Researcher: A lysine juts from a helix beside an exposed strand edge on our target, a bacterial anti-sigma factor antagonist.

The target sequence is MKVELIDHDGVIVVSPSGEIDMYSSPELRKQLLSLIKKKTSPIIVALRDVSYIDSSGIATFVEALKRMMPYKGKLKITEIPESIMKIFNFSKLDKVFEMYETIDDAIKS

The starting nanobody is QVQLQESGGGLVQAGGSLRLSCAVSGSTIIGNIIGWYRQAPGKQREFVASIESENVIAYRDSVKGRFTISRDNAKNTVYLQMNSLKPEDTAVYYCNAEVKIRPGSDDRIDYWGQGTQVTVSS

Here is the predicted structure of the unmutated complex.
């Protein structure tokens, strides 16, 4: 798994690629926690290049959301492939996370 | 003590390419964040790109797809390949290293190079 970060004039977009599972989620977690320590808000996660996510990947996003609450930070998820969206809907995570179709929509919200 | 030596700047026509190098001494680049910032006259210094590892890379949105950051761990050197250069890329480019104060620490010290001029003519 690779993680690319894009700086859109202070808005950080985190773009993991490949599979997010128990072997790869620690690196994603490390990058999210680094941004949270800086009190980054919003953090936008783009899942366009993610082919698979399991419970450890889901837990990583839930932990990030909880850690952002003290500074009222916003975690936004965007560019979600259909196969990944089905996992989120089945797990009722569409009720938990702010989701947008595009990075631009996430920035404007 | 940590020192950063930039090279590779110069004058180039729009659409051209340059490769910047940042040779780091006094610390390893492995485990640290090495990157590039730039400052044009009358503007604030802005982030361009950084590399923490081959799997963790960051870019400013305006350079994504045109610039590529990479490193050679054996040479302790970080590179910025700049393609499709535009006049708006004209600036002094500074190498930056965010170096952990000790292994496993979350605390880092910033080191800066002297800068190298990149001028893109139309």
């Amino acid at each position: 798994m690779k993680v690319e970060l894009i700086d859109h004039d202070g808005v950080i977009v985190v773009s993991p690629s490949g599979e997010i599972d128990m072997y790869s989620s620690p690196e994603l977690r490390k990058q999210l926690l680094s941004l949270i320590k800086k009190k980054t808000s919003p953090i936008i996660v783009a899942l366009r290049d993610v082919s698979y996510i399991d419970s450890s990947g889901i837990a990583t996003f839930v932990e990030a959301l909880k850690r952002m609450m003290p500074y009222k930070g916003k975690l936004k998820i965007t560019e979600i492939p259909e196969s990944i969206m089905k996992i989120f809907n089945f797990s009722k995570l569409d009720k938990v996370f702010e989701m947008y179709e595009t990075i631009d929509d996430a920035i404007k919200s | 003590q940590v020192q950063l030596q930039e090279s590779g700047g110069g004058l180039v026509q729009a659409g051209g390419s340059l490769r910047l190098s940042c040779a780091v001494s006094g610390s390893t680049i492995i485990g640290n964040i090495i990157g590039w910032y730039r400052q044009a006259p009358g503007k604030q210094r802005e982030f361009v790109a950084s590399i923490e590892s081959e799997n963790v890379i960051a870019y400013r949105d305006s350079v994504k797809g045109r610039f590529t950051i990479s490193r050679d761990n054996a040479k302790n050197t970080v590179y910025l390949q700049m393609n499709s250069l535009k006049p708006e890329d004209t600036a002094v480019y500074y190498c930056n290293a965010e170096v952990k104060i000790r292994p496993g620490s979350d605390d880092r010290i910033d080191y800066w190079g002297q800068g190298t001029q990149v001028t893109v003519s139309s």

How are edits judged?

Modeller: Structures and binding changes alike are computed, not measured. Every edit is in the binder, and numbering runs sequentially along each chain, without an antibody scheme. That lysine is target Lys30.

Researcher: Take V56N, Y59F and D106T. In CDR2, Val56 packs on target Glu27 and Gln31, while Tyr59 touches target Glu4 and forms backbone hydrogen bonds with Leu5 and Asp7. CDR3's Asp106 grazes target Lys37. Does affinity go up or down?

Modeller: Far down, in the prediction. No reliable pose emerges; a polar Asn56 may suit that packing spot poorly.

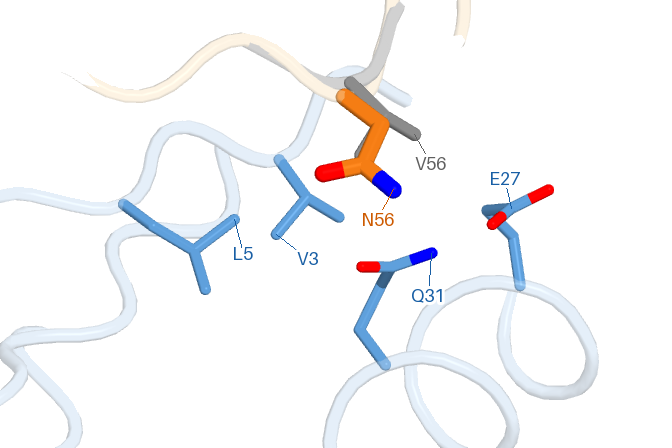
V56N overlaid on the earlier pose near target Glu27 and Gln31, with the old side chain gray, the new orange and the target blue. Only one of the repeated predictions is pictured each time, with dashes for its possible hydrogen bonds; the text counts only contacts that most of the models share.

Researcher: G31N in CDR1, with K100P and I101A in CDR3, changes residues lacking steady target contact. Is binding impaired?

Modeller: No, predicted binding improves, making this the running best. The replacements make no steady contact either, so contacts don't explain it.

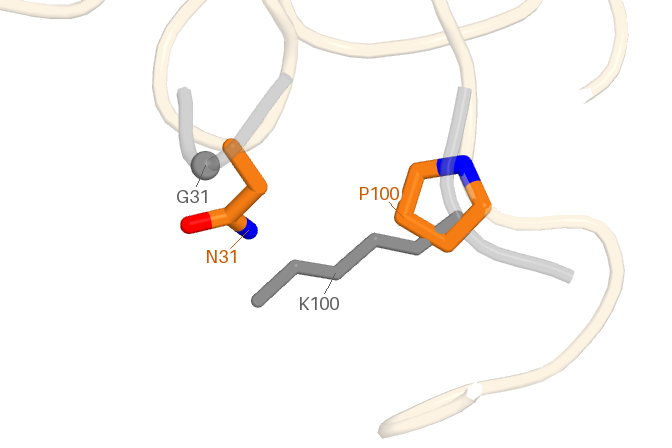
G31N and K100P, with no target residue close enough to draw.

Researcher: Are E54Q, N55W and D106G tolerated? Glu54 brushes target Lys2, Asn55 packs there and pairs backbones with target Val3, and Asp106 now salt-bridges target Lys37.

Modeller: No, predicted affinity drops sharply, and the placement is uncertain. Tryptophan may be awkward at the strand's end, and glycine cannot make a salt bridge.

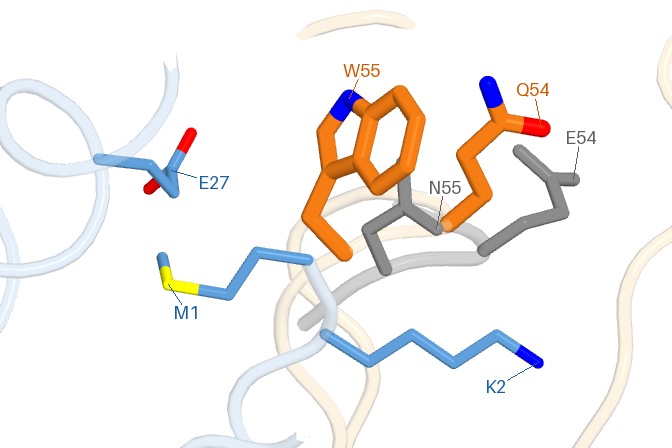
N55W and E54Q overlaid on the earlier pose near target Met1, Lys2 and Glu27.

Researcher: Are N55R, V56P and I57M likely harmful? This stretch touches target Lys2, Val3, Glu27 and Gln31, and Ile57 pairs backbones with target Val3 and Leu5.

Modeller: Yes, predicted to be very harmful, with no dependable pose. Proline may distort the pairing strand.

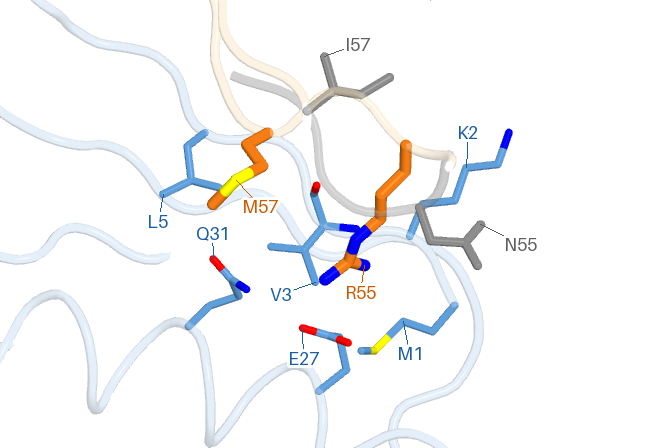
N55R and I57M overlaid on the earlier pose near target Lys2, Val3 and Leu5.

Researcher: CDR2's Glu52 salt-bridges target Lys30 and hydrogen-bonds Gln31; Val56 and Tyr59 sit as before. Claim: E52S, V56P and Y59V leave binding about equal. True or false?

Modeller: False; modelled binding is far worse. Ser52 hydrogen-bonds target Glu27 and Gln31, and Val59 keeps the backbone bonds. But the pose shifts, the salt bridge goes, and Pro56 and Asn55 lose their contacts, probably outweighing new ones along the helix.

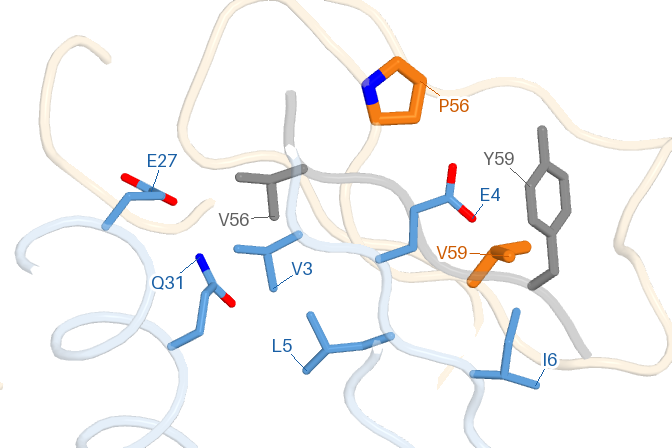
Y59V and V56P beside target Val3 to Ile6, Glu27 and Gln31.

Researcher: What about V56I, I57V and D106E, up or down? The old residues contact the target's helix, strand and Lys37, respectively.

Modeller: Up, by prediction, and this becomes the running best. Ile56 adds target Val3 to its packing, plausibly filling space between strand and helix. Val57 keeps the pairing, and Glu106 salt-bridges target Arg29 and Arg67, though near Glu63. Binder Asn31 and Ile33 gain contact with target Lys30, and Tyr37 with target Lys38. The edits share the credit.

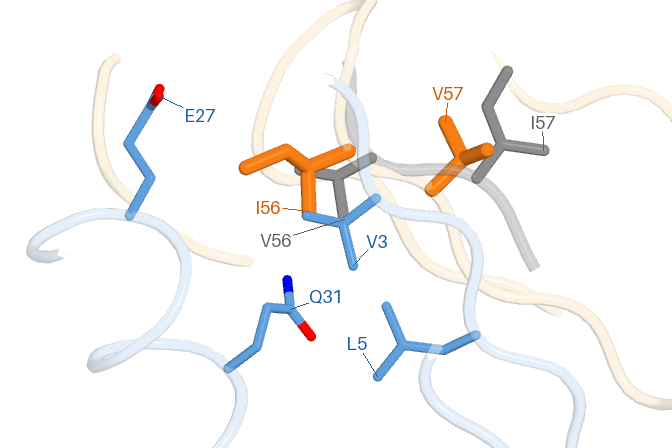
V56I and I57V beside target Val3, Leu5, Glu27 and Gln31.

Researcher: Do N32E, E106T and I109D impair binding? Asn32 grazes target Lys30, Glu106 holds those arginines, and Ile109 grazes target Lys37.

Modeller: No, predicted binding is about the same, so the running best stays. Glu32 makes no steady contact, Asp109 still grazes, and Thr106 packs on target Leu33. The arginine bridges seem dispensable here.

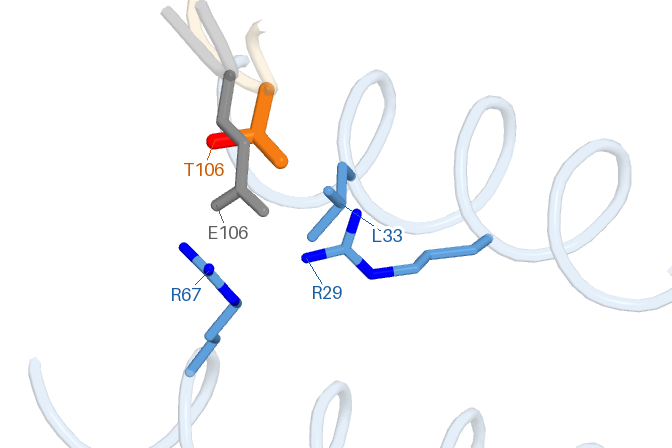
E106T beside target Arg29, Leu33 and Arg67.

Researcher: Are N32S, E52R and Y59S tolerated? Asn32 brushes target Lys30, Glu52 salt-bridges it, and Tyr59 pairs with the strand.

Modeller: No, much predicted affinity is lost. Ser32 has no steady contact, and Ser59 still pairs. Arg52 hydrogen-bonds target Gln31 and Ser34 but puts positive charge against Lys30, a likely cost. The contacts recently gained by binder Asn31, Ile33 and Tyr37 vanish.

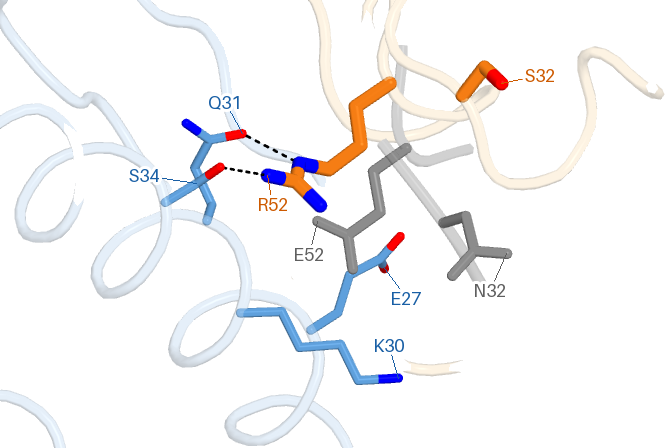
E52R and N32S beside target Glu27, Lys30, Gln31 and Ser34.

Researcher: Are N31D, I56M and D110E likely harmful? Asn31's backbone bonds to target Lys30, Ile56 packs between strand and helix, and CDR3's Asp110 salt-bridges target Lys37.

Modeller: Yes, predicted binding is worse. Asp31 keeps its bond and Met56 also reaches target Leu28, but Glu110 merely brushes target Lys38. Losing the Lys37 bridge may be the cost.

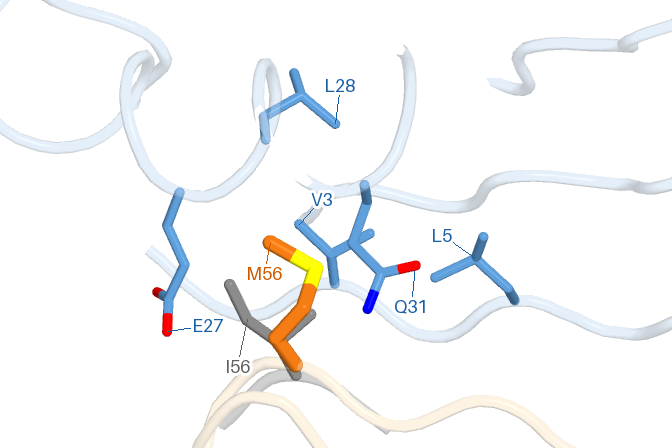
I56M beside target Val3, Glu27, Leu28 and Gln31.

Researcher: Asn32 grazes target Lys30, Ile33 packs on target Lys30 and Gln31, and Ala58 on target Leu5. Claim: N32E, I33H and A58F bind about as well as the running best.

Modeller: False; computed binding is far worse, without a trustworthy pose. Glu32 appeared in a neutral design, so I suspect the rings at 33 or 58 fit badly.

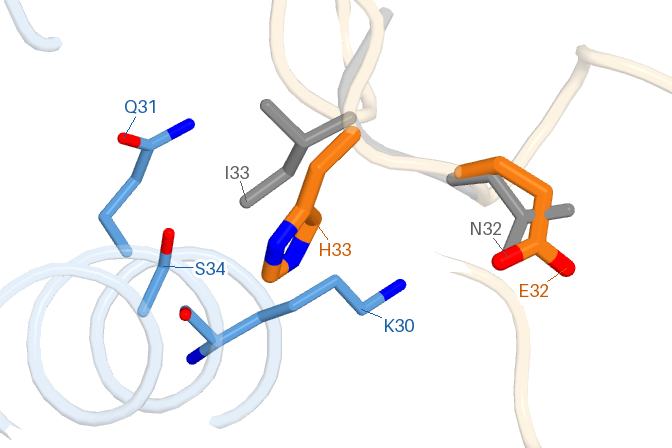
I33H and N32E overlaid on the earlier pose near target Lys30, Gln31 and Ser34.

Researcher: Your opinion on E52S, E98Y and E106D: up or down? Glu52 bridges to target Lys30, CDR3's Glu98 to target Lys38 while bonding Ser34, and Glu106 to the arginines.

Modeller: Steeply down, the prediction says, with no settled pose. Removing acids that face lysines is a plausible cause.

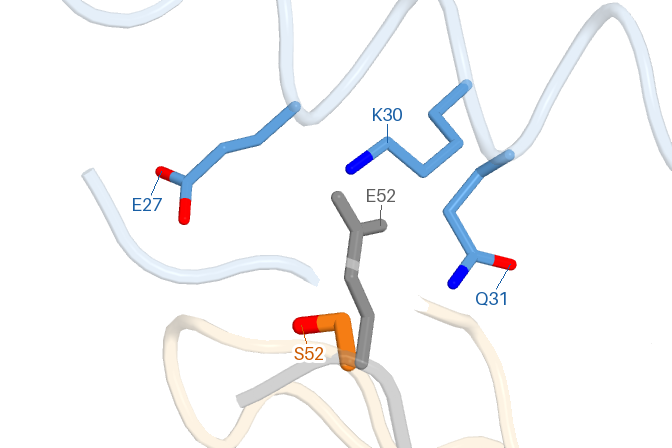
E52S overlaid on the earlier pose near target Glu27, Lys30 and Gln31.

Researcher: Do I56L, E98T and D110M impair binding? Ile56 packs on target Val3, Glu27 and Gln31; the acids hold target Lys38 and Lys37.

Modeller: Yes, severely in the model, which finds no convincing pose. Neither Thr98 nor Met110 can form a salt bridge, which may obscure any effect of leucine.

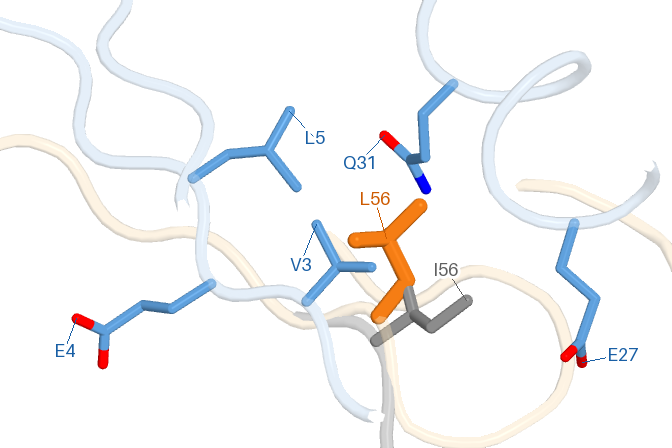
I56L overlaid on the earlier pose near target Val3, Glu27 and Gln31.

Researcher: Are V57I, V99I and E106D tolerated? Val57 pairs with the strand, CDR3's Val99 has no steady contact, and Glu106 bridges to the arginines.

Modeller: Yes, and predicted affinity even improves, giving a new running best. Ile57 pairs as before and Ile99 stays out of contact. The shorter Asp106 keeps both bridges and adds packing on target Leu33, which may help.

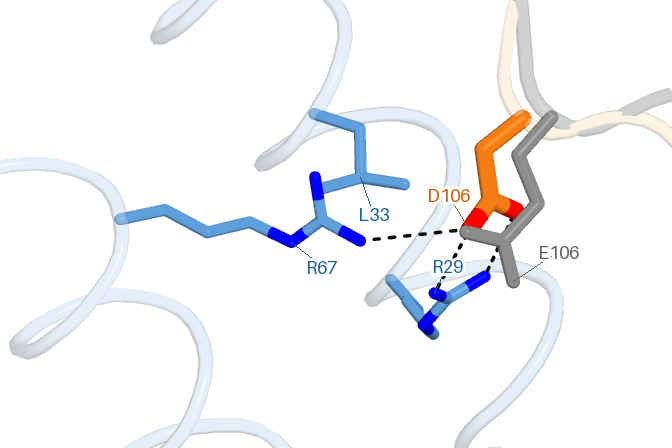
E106D beside target Arg29, Leu33 and Arg67.

Researcher: Are Y59F, I109V and D110E likely harmful? Tyr59 pairs with the strand, Ile109 grazes target Lys37, and Asp110 salt-bridges it.

Modeller: Yes, very harmful by prediction. Phe59 still pairs, but Val109 and Glu110 lose contact, and binder Tyr37 releases target Lys38. Again glutamate misses Lys37, suggesting that length matters alongside charge.

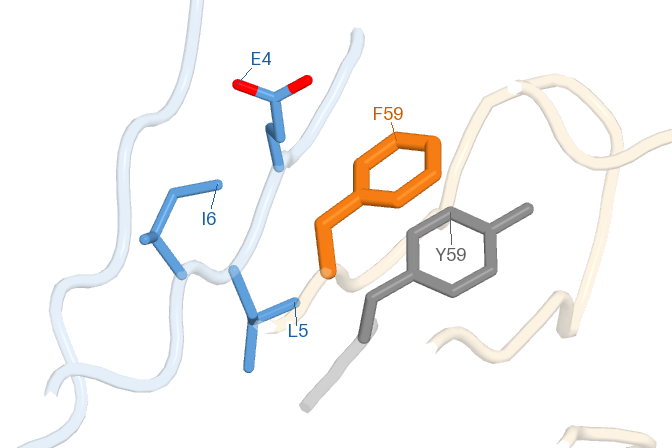
Y59F beside target Glu4, Leu5 and Ile6.

Researcher: Asn55 touches target Lys2 and Val3, Asp106 the arginines and Leu33, and CDR3's Arg108 hydrogen-bonds target Lys30 and Lys37. Claim: N55E, D106G and R108Y leave binding about equal.

Modeller: False; expected binding is far weaker, and the pose is unresolved. Disturbing CDR2 and CDR3 together may cost too many anchors.

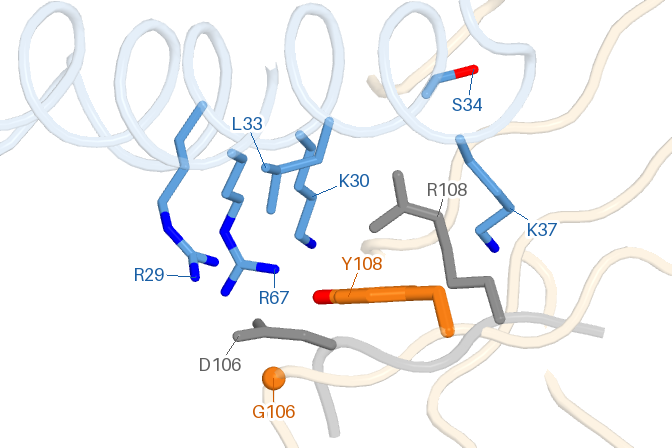
R108Y and D106G beside target Arg29, Lys30, Leu33, Lys37 and Arg67.

Researcher: And E52D, N55E and D110N, up or down? The old residues contact target Lys30, the strand's start and Lys37, respectively.

Modeller: Far down, as modelled, with no credible pose. Asp52 may fall short of its lysine, and Asn110 lacks the charge.

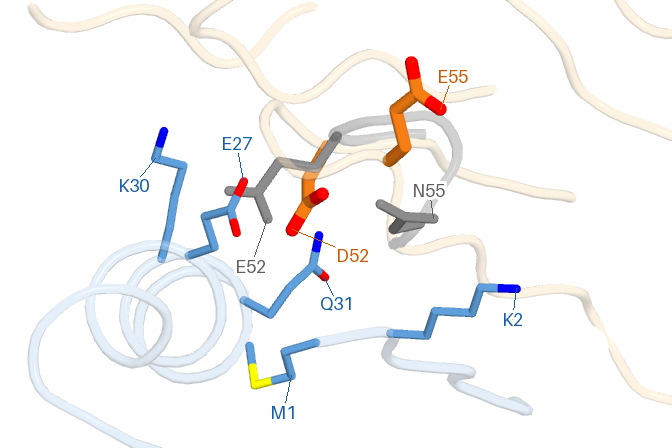
E52D and N55E overlaid on the earlier pose near target Lys2, Glu27 and Lys30.

Researcher: Which design is best overall?

Modeller: The one carrying G31N, V56I, V99I, K100P and I101A, with Ile57 and Asp106 restored. It has a confidently modelled interface and far better predicted binding than the start.

Its sequence is QVQLQESGGGLVQAGGSLRLSCAVSGSTIINNIIGWYRQAPGKQREFVASIESENIIAYRDSVKGRFTISRDNAKNTVYLQMNSLKPEDTAVYYCNAEIPARPGSDDRIDYWGQGTQVTVSS

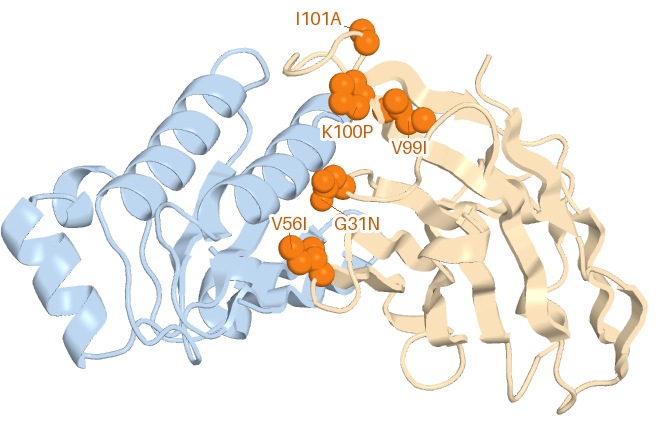
The final complex, target pale blue and binder pale orange, with side chains differing from the start as orange spheres.

Researcher: What does this target want from a binder?

Modeller: The predictions favor a strand, binder Asn55 to Asp61, pairing with target Val3 to Asp7, with Ile56 packed between strand and helix, a small Ala58 on target Leu5, and Ile33 against the helix. They favor acids facing its lysines: binder Glu52 for Lys30, Glu98 for Lys38 and Asp110 for Lys37. Binder position 106 is more forgiving, with aspartate in the best design.

They disfavor proline or asparagine at 56, replacing Asn55 or Tyr59, and neutralizing, reversing or resizing those lysine-facing acids. Since edits always came in groups, each preference remains an inference.